The starting design was a 116-residue nanobody whose three CDR loops lay against a largely helical surface of its target, LYR motif-containing protein 2.

Target sequence: MAVSRLPPAALSLKQFLQRQKVLCLYRDLQRTIRRVPHESDRKYLRDWARDEFRRNKSNTDQDAIRMMISQAHNHLEELRRSLALAGC

Starting nanobody: EVQLVESGGGQVETGGSLRLSCQASGSAFRIWRHAWFRQRPGKEREFVATIARFGGSTTYGSSVKGRFTISRDNAKSTVYLQMNSLKPEDTAVYYCYAKFFSIESWGQGTQVTVSS

Here is the predicted structure of the unmutated complex.
């Protein structure tokens, strides 16, 4: 029988803050993708982003989630810089 | 997914030139970052040149700067490496590389041999 891991207060708070950070990153990434000129490229990026965040949605390993957040932030900044250098 | 196929390798004398091509297949060529790497005999794979997604900004390894030029043709989905003033030290297998965030793709490599 599956046992719910929710929530000891301290563990729930840390997971809540991580979840909020992931959601903010996802929203920022979707907003940045809108700046990409070609619709087929935007679709590719939206599909990738959805799959990336869906794949990690049920992950309870906090170190893995923290690494994913850091990598997603770096990818977002890289995309922003690439668009800025290209005049988008 | 992107698949990369290199061509244009061969043997050339010191001071000569070669142009490598890398044909990319798959979706979204414009948004992948492309690069060339090489592996010299007995050495680890090393960075040669990269071209940014979208706008074509370029960066080079110090040992090839001024001699090699990376470029891309979005219409042909092709990345090029123009190699001038070749030296025996440039002898290596050259690999085409593409990166989309966490996803990397490598070609099979093409041999370049620079004879003295």

Residues are numbered sequentially along each chain, not by an antibody scheme. All structures and binding effects described here came from computation rather than measurement.

In the binder's CDR1, S27 and A28 rested on target Y44, I31 fitted against D41, Y44 and L45, and R30 lay along H38 while forming a salt bridge with D41. In CDR2, R53 paired with target E78 and touched S82, and F54 met V36, L79, S82 and L83. Binder R33, from CDR1, also paired with E78. CDR3 supplied aromatic rings, with F100 against target Y44, L45 and W48, and F101 against W48 and H75.

Each round applied one or more substitutions to the reference, meaning the best design so far, and was judged against it.

## Round 1: F54L

For the binder in complex with the target, F54L was predicted to enhance affinity. The CDR2 leucine kept contact with target S82 and L83 but gave up V36 and L79, which the phenylalanine had reached. A smaller hydrophobe may have fitted the helix more comfortably, though the contacts alone did not explain the gain. F54L was carried forward.

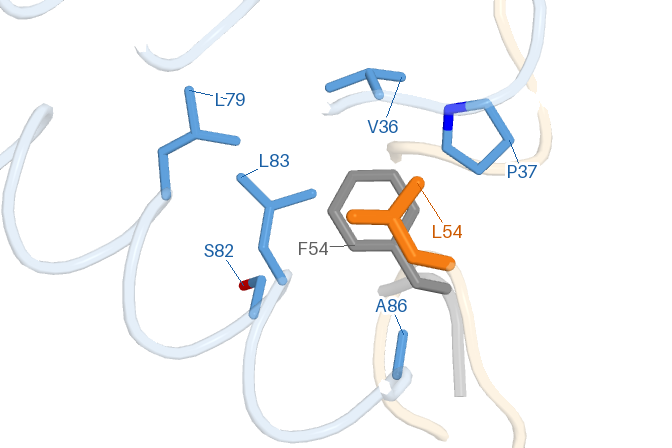
F54L beside target V36, L79, S82 and L83, with the old side chain gray, the new one orange and target residues blue. The close-ups each come from a single predicted structure, whose polar contacts are dashed; the text goes by what most predictions agree on, which may be fewer bonds.

## Round 2: S102N

When S102N was applied in CDR3, modelled binding persisted essentially unchanged. Serine had only grazed target H75, and asparagine brushed W48 and H75 just as lightly, apparently adding little. The substitution was not kept.

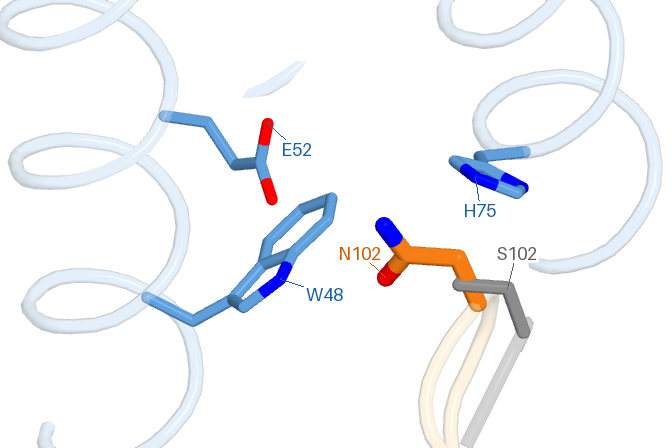
S102N with target W48, E52 and H75.

## Round 3: R30N

What R30N did was reduce predicted binding. The CDR1 arginine had lain against target H38 and D41, hydrogen-bonded to S40 and formed a salt bridge with D41. Asparagine engaged only D41, through packing and a hydrogen bond, and probably lacked the reach and charge that this site rewarded. R30 stayed.

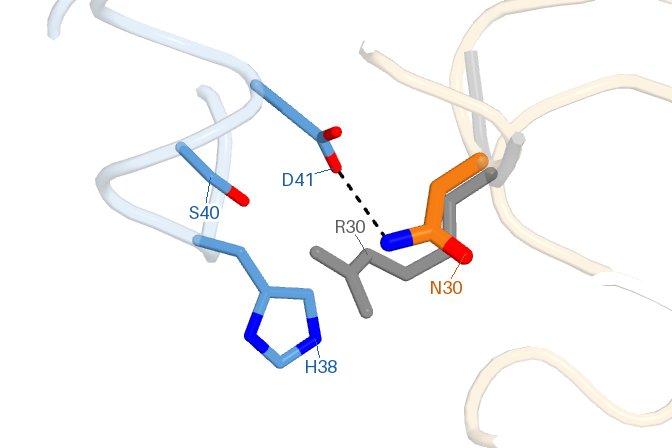
R30N with target H38, S40 and D41.

## Round 4: S27H

In the modelled complex, S27H was an affinity-neutral change. The CDR1 serine had rested on target Y44, whereas histidine found no lasting partner. Losing that contact at no evident cost suggested that it contributed little. The reference was unchanged.

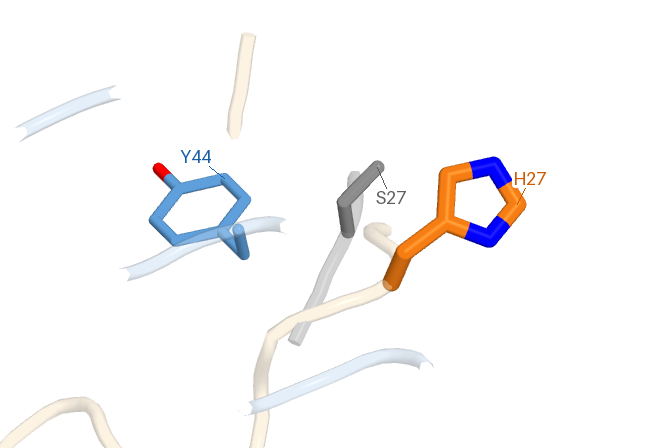
S27H near target Y44.

## Round 5: S27V

With S27V in place, binding was expected to remain about the same. Valine leaned on target Y44 as serine had, but its extra hydrocarbon brought no clear benefit, again suggesting a permissive position. S27 was retained.

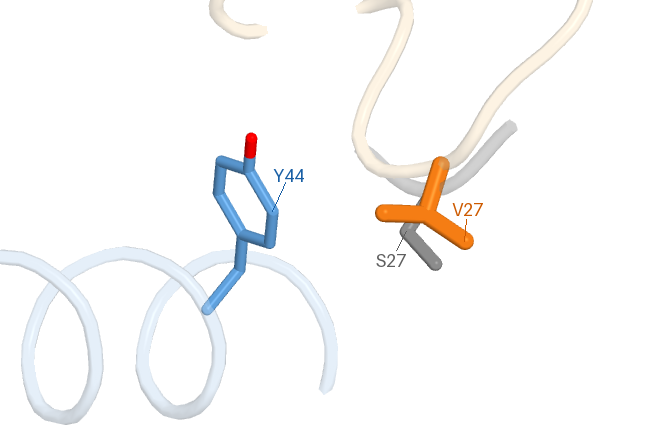
S27V near target Y44.

## Round 6: R30L

R30L sharply reduced computed binding. Arginine had engaged target H38, S40 and D41, but the leucine variant could not be placed reliably, so its contacts were unknown. A leucine side chain offers neither charge nor hydrogen bonds, which may explain why it fared even worse than asparagine. R30 again stayed.

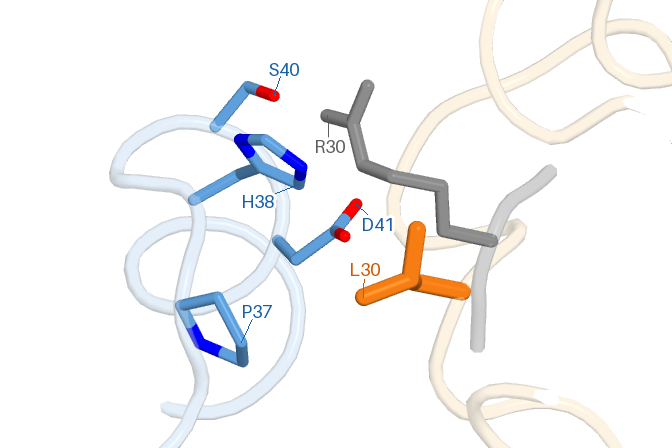
R30L with target P37, H38, S40 and D41.

## Round 7: S102F

S102F was an affinity-reducing change in the prediction. Where serine had skimmed target H75, phenylalanine spread across M68, Q71, A72 and H75, and the backbone of binder F101 gained a hydrogen bond to H75. These added contacts did not account for the decline, a reminder that a larger interface need not be a better one. The variant was set aside.

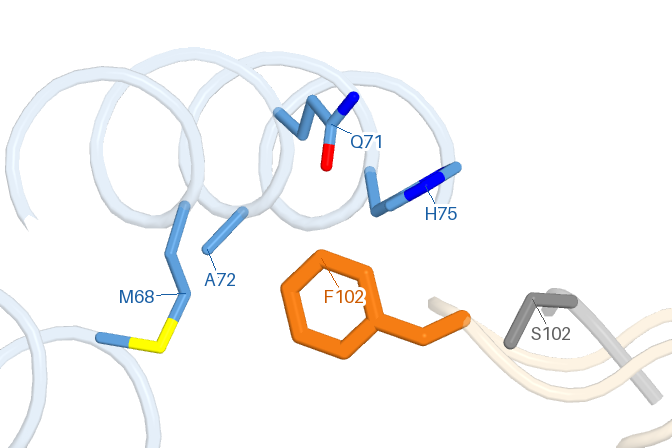
S102F with target M68, Q71, A72 and H75.

## Round 8: A28G and R53G

When A28G and R53G were applied together, predicted binding weakened. Glycine 28 kept only a faint version of alanine's contact with target Y44, and glycine 53 lost both the salt bridge to E78 and the packing against S82. A new hydrogen bond from binder W32 to Y44 did not compensate. The lost charge pair was a plausible cause, but the substitutions were not separated, and neither was kept.

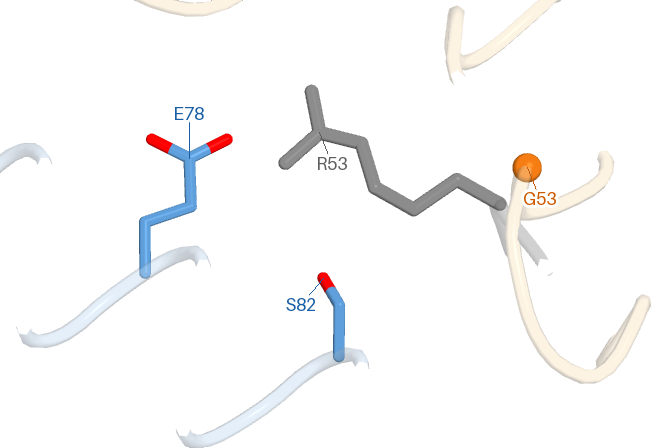
R53G with target E78 and S82.

## Round 9: F100W and F101K

What F100W and F101K did together was cut modelled binding severely. The CDR3 phenylalanines had covered target Y44, L45, W48, H75 and E78, and the variant had no dependable binding arrangement. A bulkier ring might have crowded the site, or lysine might have suited the aromatic surface poorly, but the blame could not be assigned. Both were dropped.

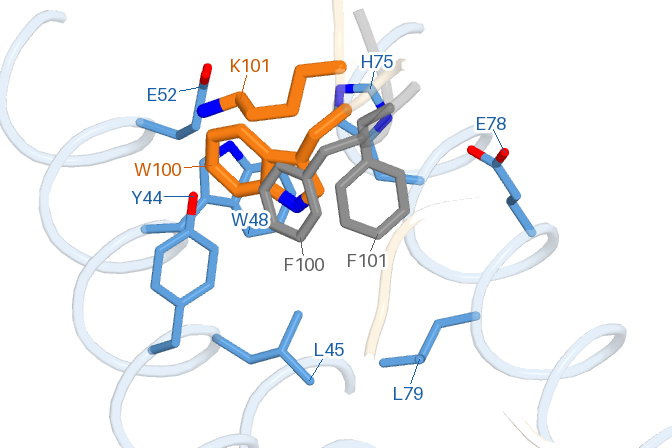
F100W and F101K laid onto the earlier design's pose, with target Y44, L45, W48, H75 and E78.

## Round 10: A28Y and I31M

The combination of A28Y and I31M was computed to be strongly affinity-reducing. In CDR1, alanine had sat against target Y44, and isoleucine against D41, Y44 and L45. The variant's placement was too uncertain to yield contacts. Tyrosine may have been too large for the alanine's space, although methionine could also have contributed. The reference stood.

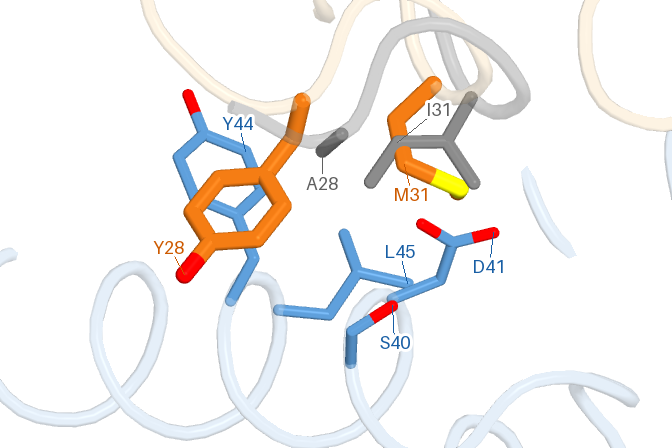
A28Y and I31M with target S40, D41, Y44 and L45.

## Round 11: G55S

When G55S was introduced in CDR2, the predicted hold on the target strengthened. Glycine had scarcely reached target A86, whereas serine settled against both L85 and A86. A small side chain seemed to fill space that glycine had left empty. G55S joined F54L in the reference.

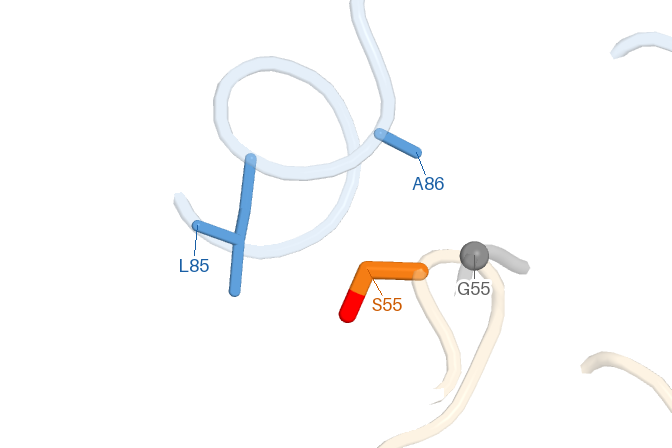
G55S with target L85 and A86.

## Round 12: S55T and F101G

Together, S55T and F101G greatly reduced expected binding. Serine had met target L85 and A86, and phenylalanine had met W48, H75 and E78, but no trustworthy pose emerged for the variant. Removing an aromatic ring was the more conspicuous change, yet this pair could not establish it as the cause. Neither substitution was adopted.

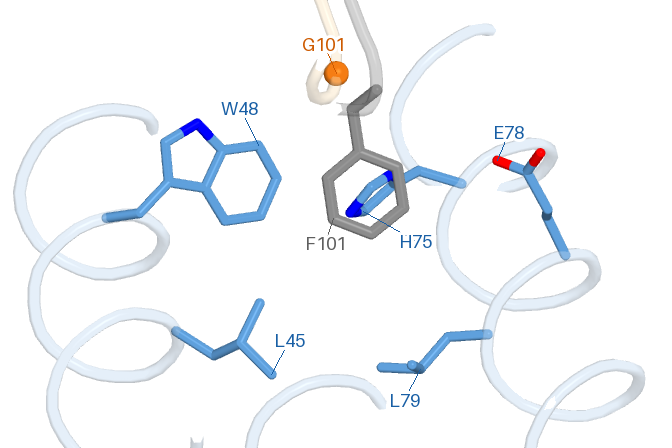
F101G with target L45, W48, H75, E78 and L79.

## Round 13: S55T

On its own, S55T was predicted to be a strongly affinity-reducing change. Threonine still touched target L85 and A86, but a hydrogen bond that binder S102 made to H75 in this reference disappeared. The extra methyl group may have shifted the binder's seating, though the local contacts did not explain so large a loss. The preceding round therefore said little about F101G itself. S55 stayed.

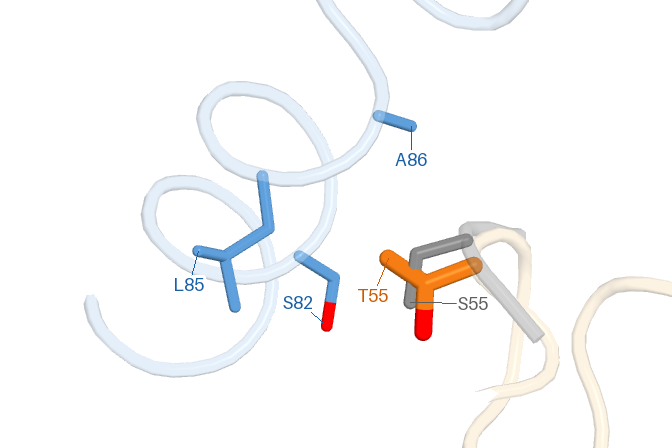
S55T with target S82, L85 and A86.

## Round 14: F101H and S102N

When F101H and S102N were applied, modelled binding strengthened. Histidine kept phenylalanine's contacts with target W48 and H75, exchanged E78 for Q71, and added hydrogen bonds to E52 and H75. Asparagine traded serine's bond to H75 for a hydrogen bond and packing with Q71. Elsewhere, binder F100 and R53 both came against H75, with R53 hydrogen-bonding to it and leaving S82.

A polar ring seemed well matched to this partly aromatic, partly polar surface. S102N had been neutral in an earlier background, which pointed to histidine or to cooperation within the pair. Both were carried forward.

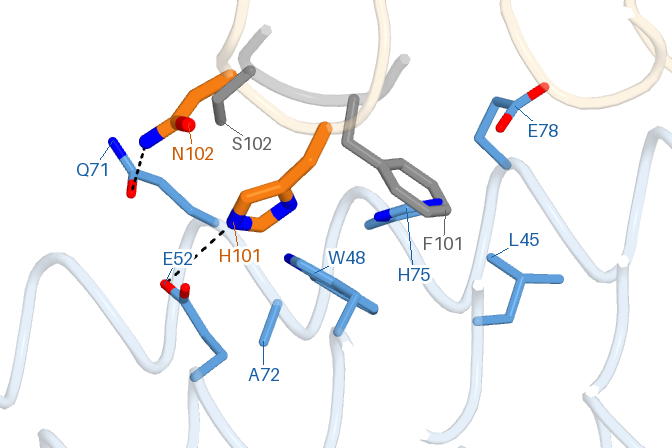
F101H and S102N with target W48, E52, Q71, H75 and E78.

## Round 15: S57I

What S57I did was leave predicted binding much as it was. The CDR2 serine had no persistent target contact, and isoleucine reached L85. This added hydrophobic contact apparently mattered little, and the substitution was not kept.

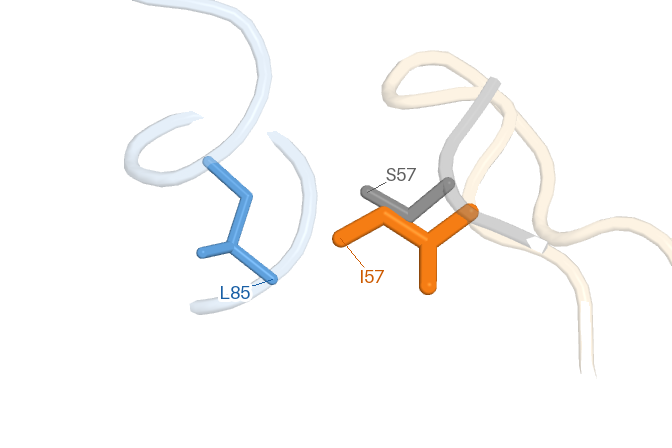
S57I near target L85.

## Round 16: R53E

In the computed complex, R53E lowered affinity by a wide margin. Arginine had formed a salt bridge with target E78 and a hydrogen bond with H75. Glutamate bonded to S82 instead and brought its negative charge close to E78, making repulsion a likely cause. In CDR3, H101 gained a hydrogen bond to E78 but lost contact with Q71, F100 left H75, and N102 lost its bond to Q71. R53 was retained.

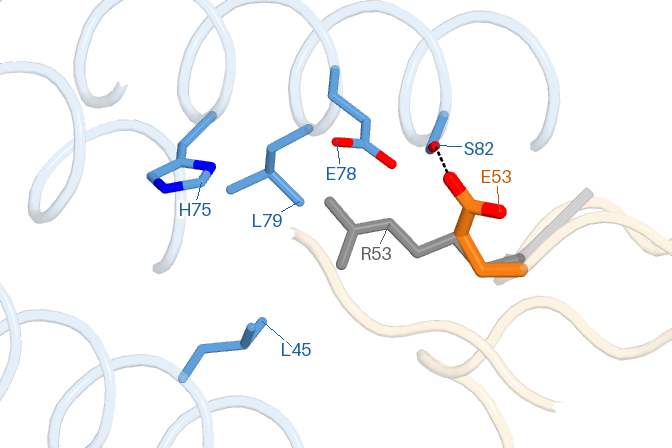
R53E with target H75, E78, L79 and S82.

## Round 17: I31L and K99R

With I31L and K99R applied, predicted binding held steady. Leucine met target D41, Y44 and L45 just as isoleucine had, and neither lysine nor arginine at CDR3 position 99 engaged the target consistently. Both substitutions conserved the original chemistry, and neither was adopted.

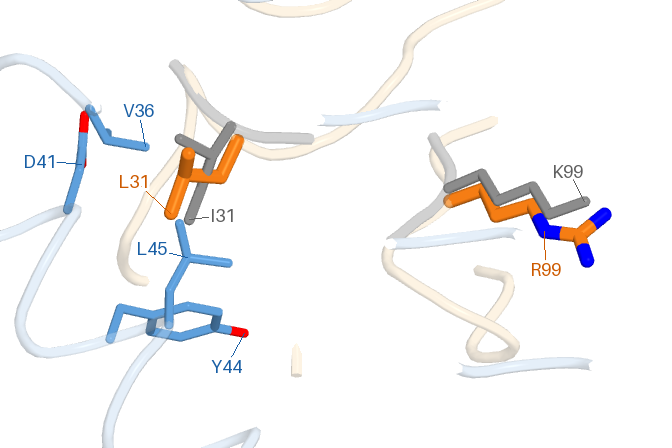
I31L and K99R with target V36, D41, Y44 and L45.

## Round 18: H101F

The reversion H101F reduced modelled binding. Phenylalanine lay against target L45, W48 and H75, but lacked histidine's contact with Q71 and its hydrogen bonds to E52 and H75. Binder R53 and F100 also lost their contacts with H75. Because N102 remained, this isolated a benefit of histidine, probably arising from the polar network around it. H101 stayed.

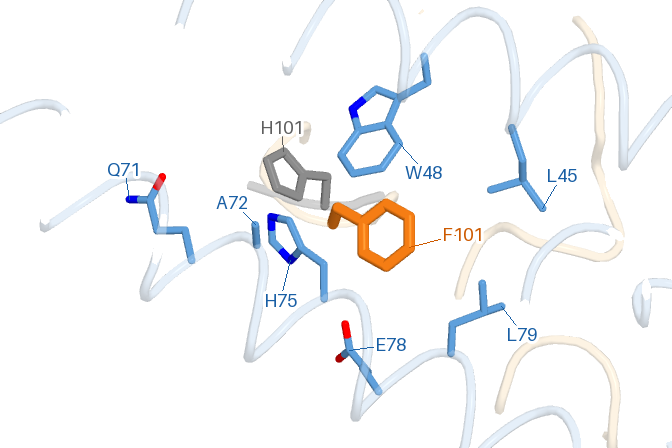
H101F with target L45, W48, Q71 and H75.

## Round 19: I31L

Taken alone, I31L was predicted to be affinity-neutral. Contacts with target D41, Y44 and L45 were preserved, suggesting that the site accepted either branching pattern in a hydrophobe of this size. The reference kept I31.

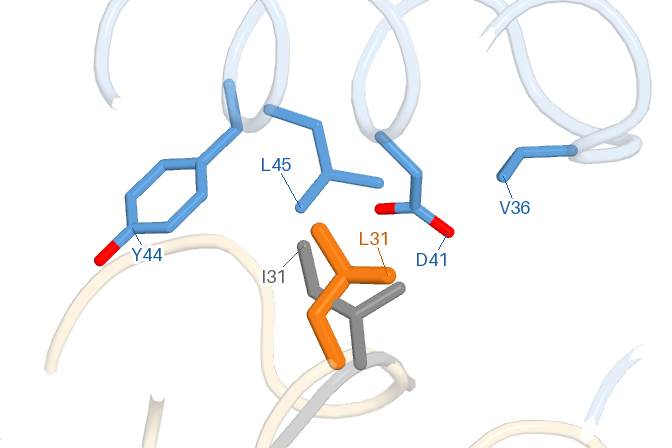
I31L with target V36, D41, Y44 and L45.

## The resulting design

The best design overall came from round 14 and carried F54L, G55S, F101H and S102N. Its predicted binding was far better than that of the starting nanobody, and its interface was modelled with moderate confidence.

Final sequence: EVQLVESGGGQVETGGSLRLSCQASGSAFRIWRHAWFRQRPGKEREFVATIARLSGSTTYGSSVKGRFTISRDNAKSTVYLQMNSLKPEDTAVYYCYAKFHNIESWGQGTQVTVSS

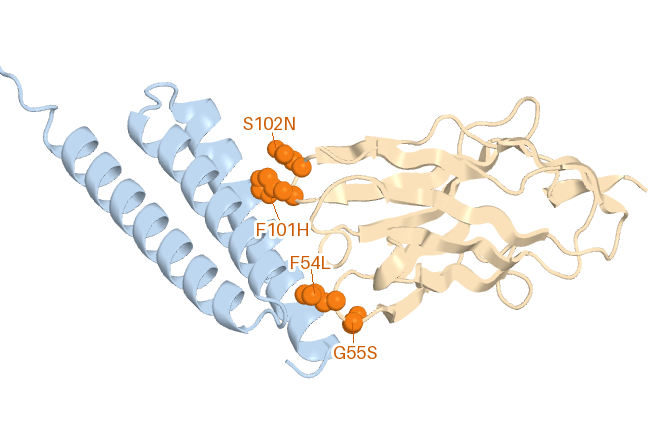
The whole final complex, with the target pale blue, the binder pale orange and side chains that differ from the start as orange spheres.

## What the target favored

The predictions favored a binder with arginines facing the target's acidic residues, R30 opposite D41 and R53 opposite E78. They also favored hydrophobic cover for target Y44, L45 and W48, supplied by binder A28, F100 and either isoleucine or leucine at 31. At binder position 101, histidine was preferred to phenylalanine, apparently because it could lie against target W48 while hydrogen-bonding to E52 and H75. Binder N102 complemented it at Q71, although its own benefit was not established. Along target S82 to A86, modest size did best, with leucine preferred to phenylalanine at binder position 54, and serine to both glycine and threonine at 55.

The predictions disfavored shorter, uncharged residues at binder position 30, a negative charge at 53, threonine at 55 and phenylalanine at 102. The pairs A28G with R53G, A28Y with I31M, and F100W with F101K were also unfavorable, though individual responsibility was unresolved. Positions 27, 57 and 99 tolerated the substitutions tried but offered no clear predicted gain.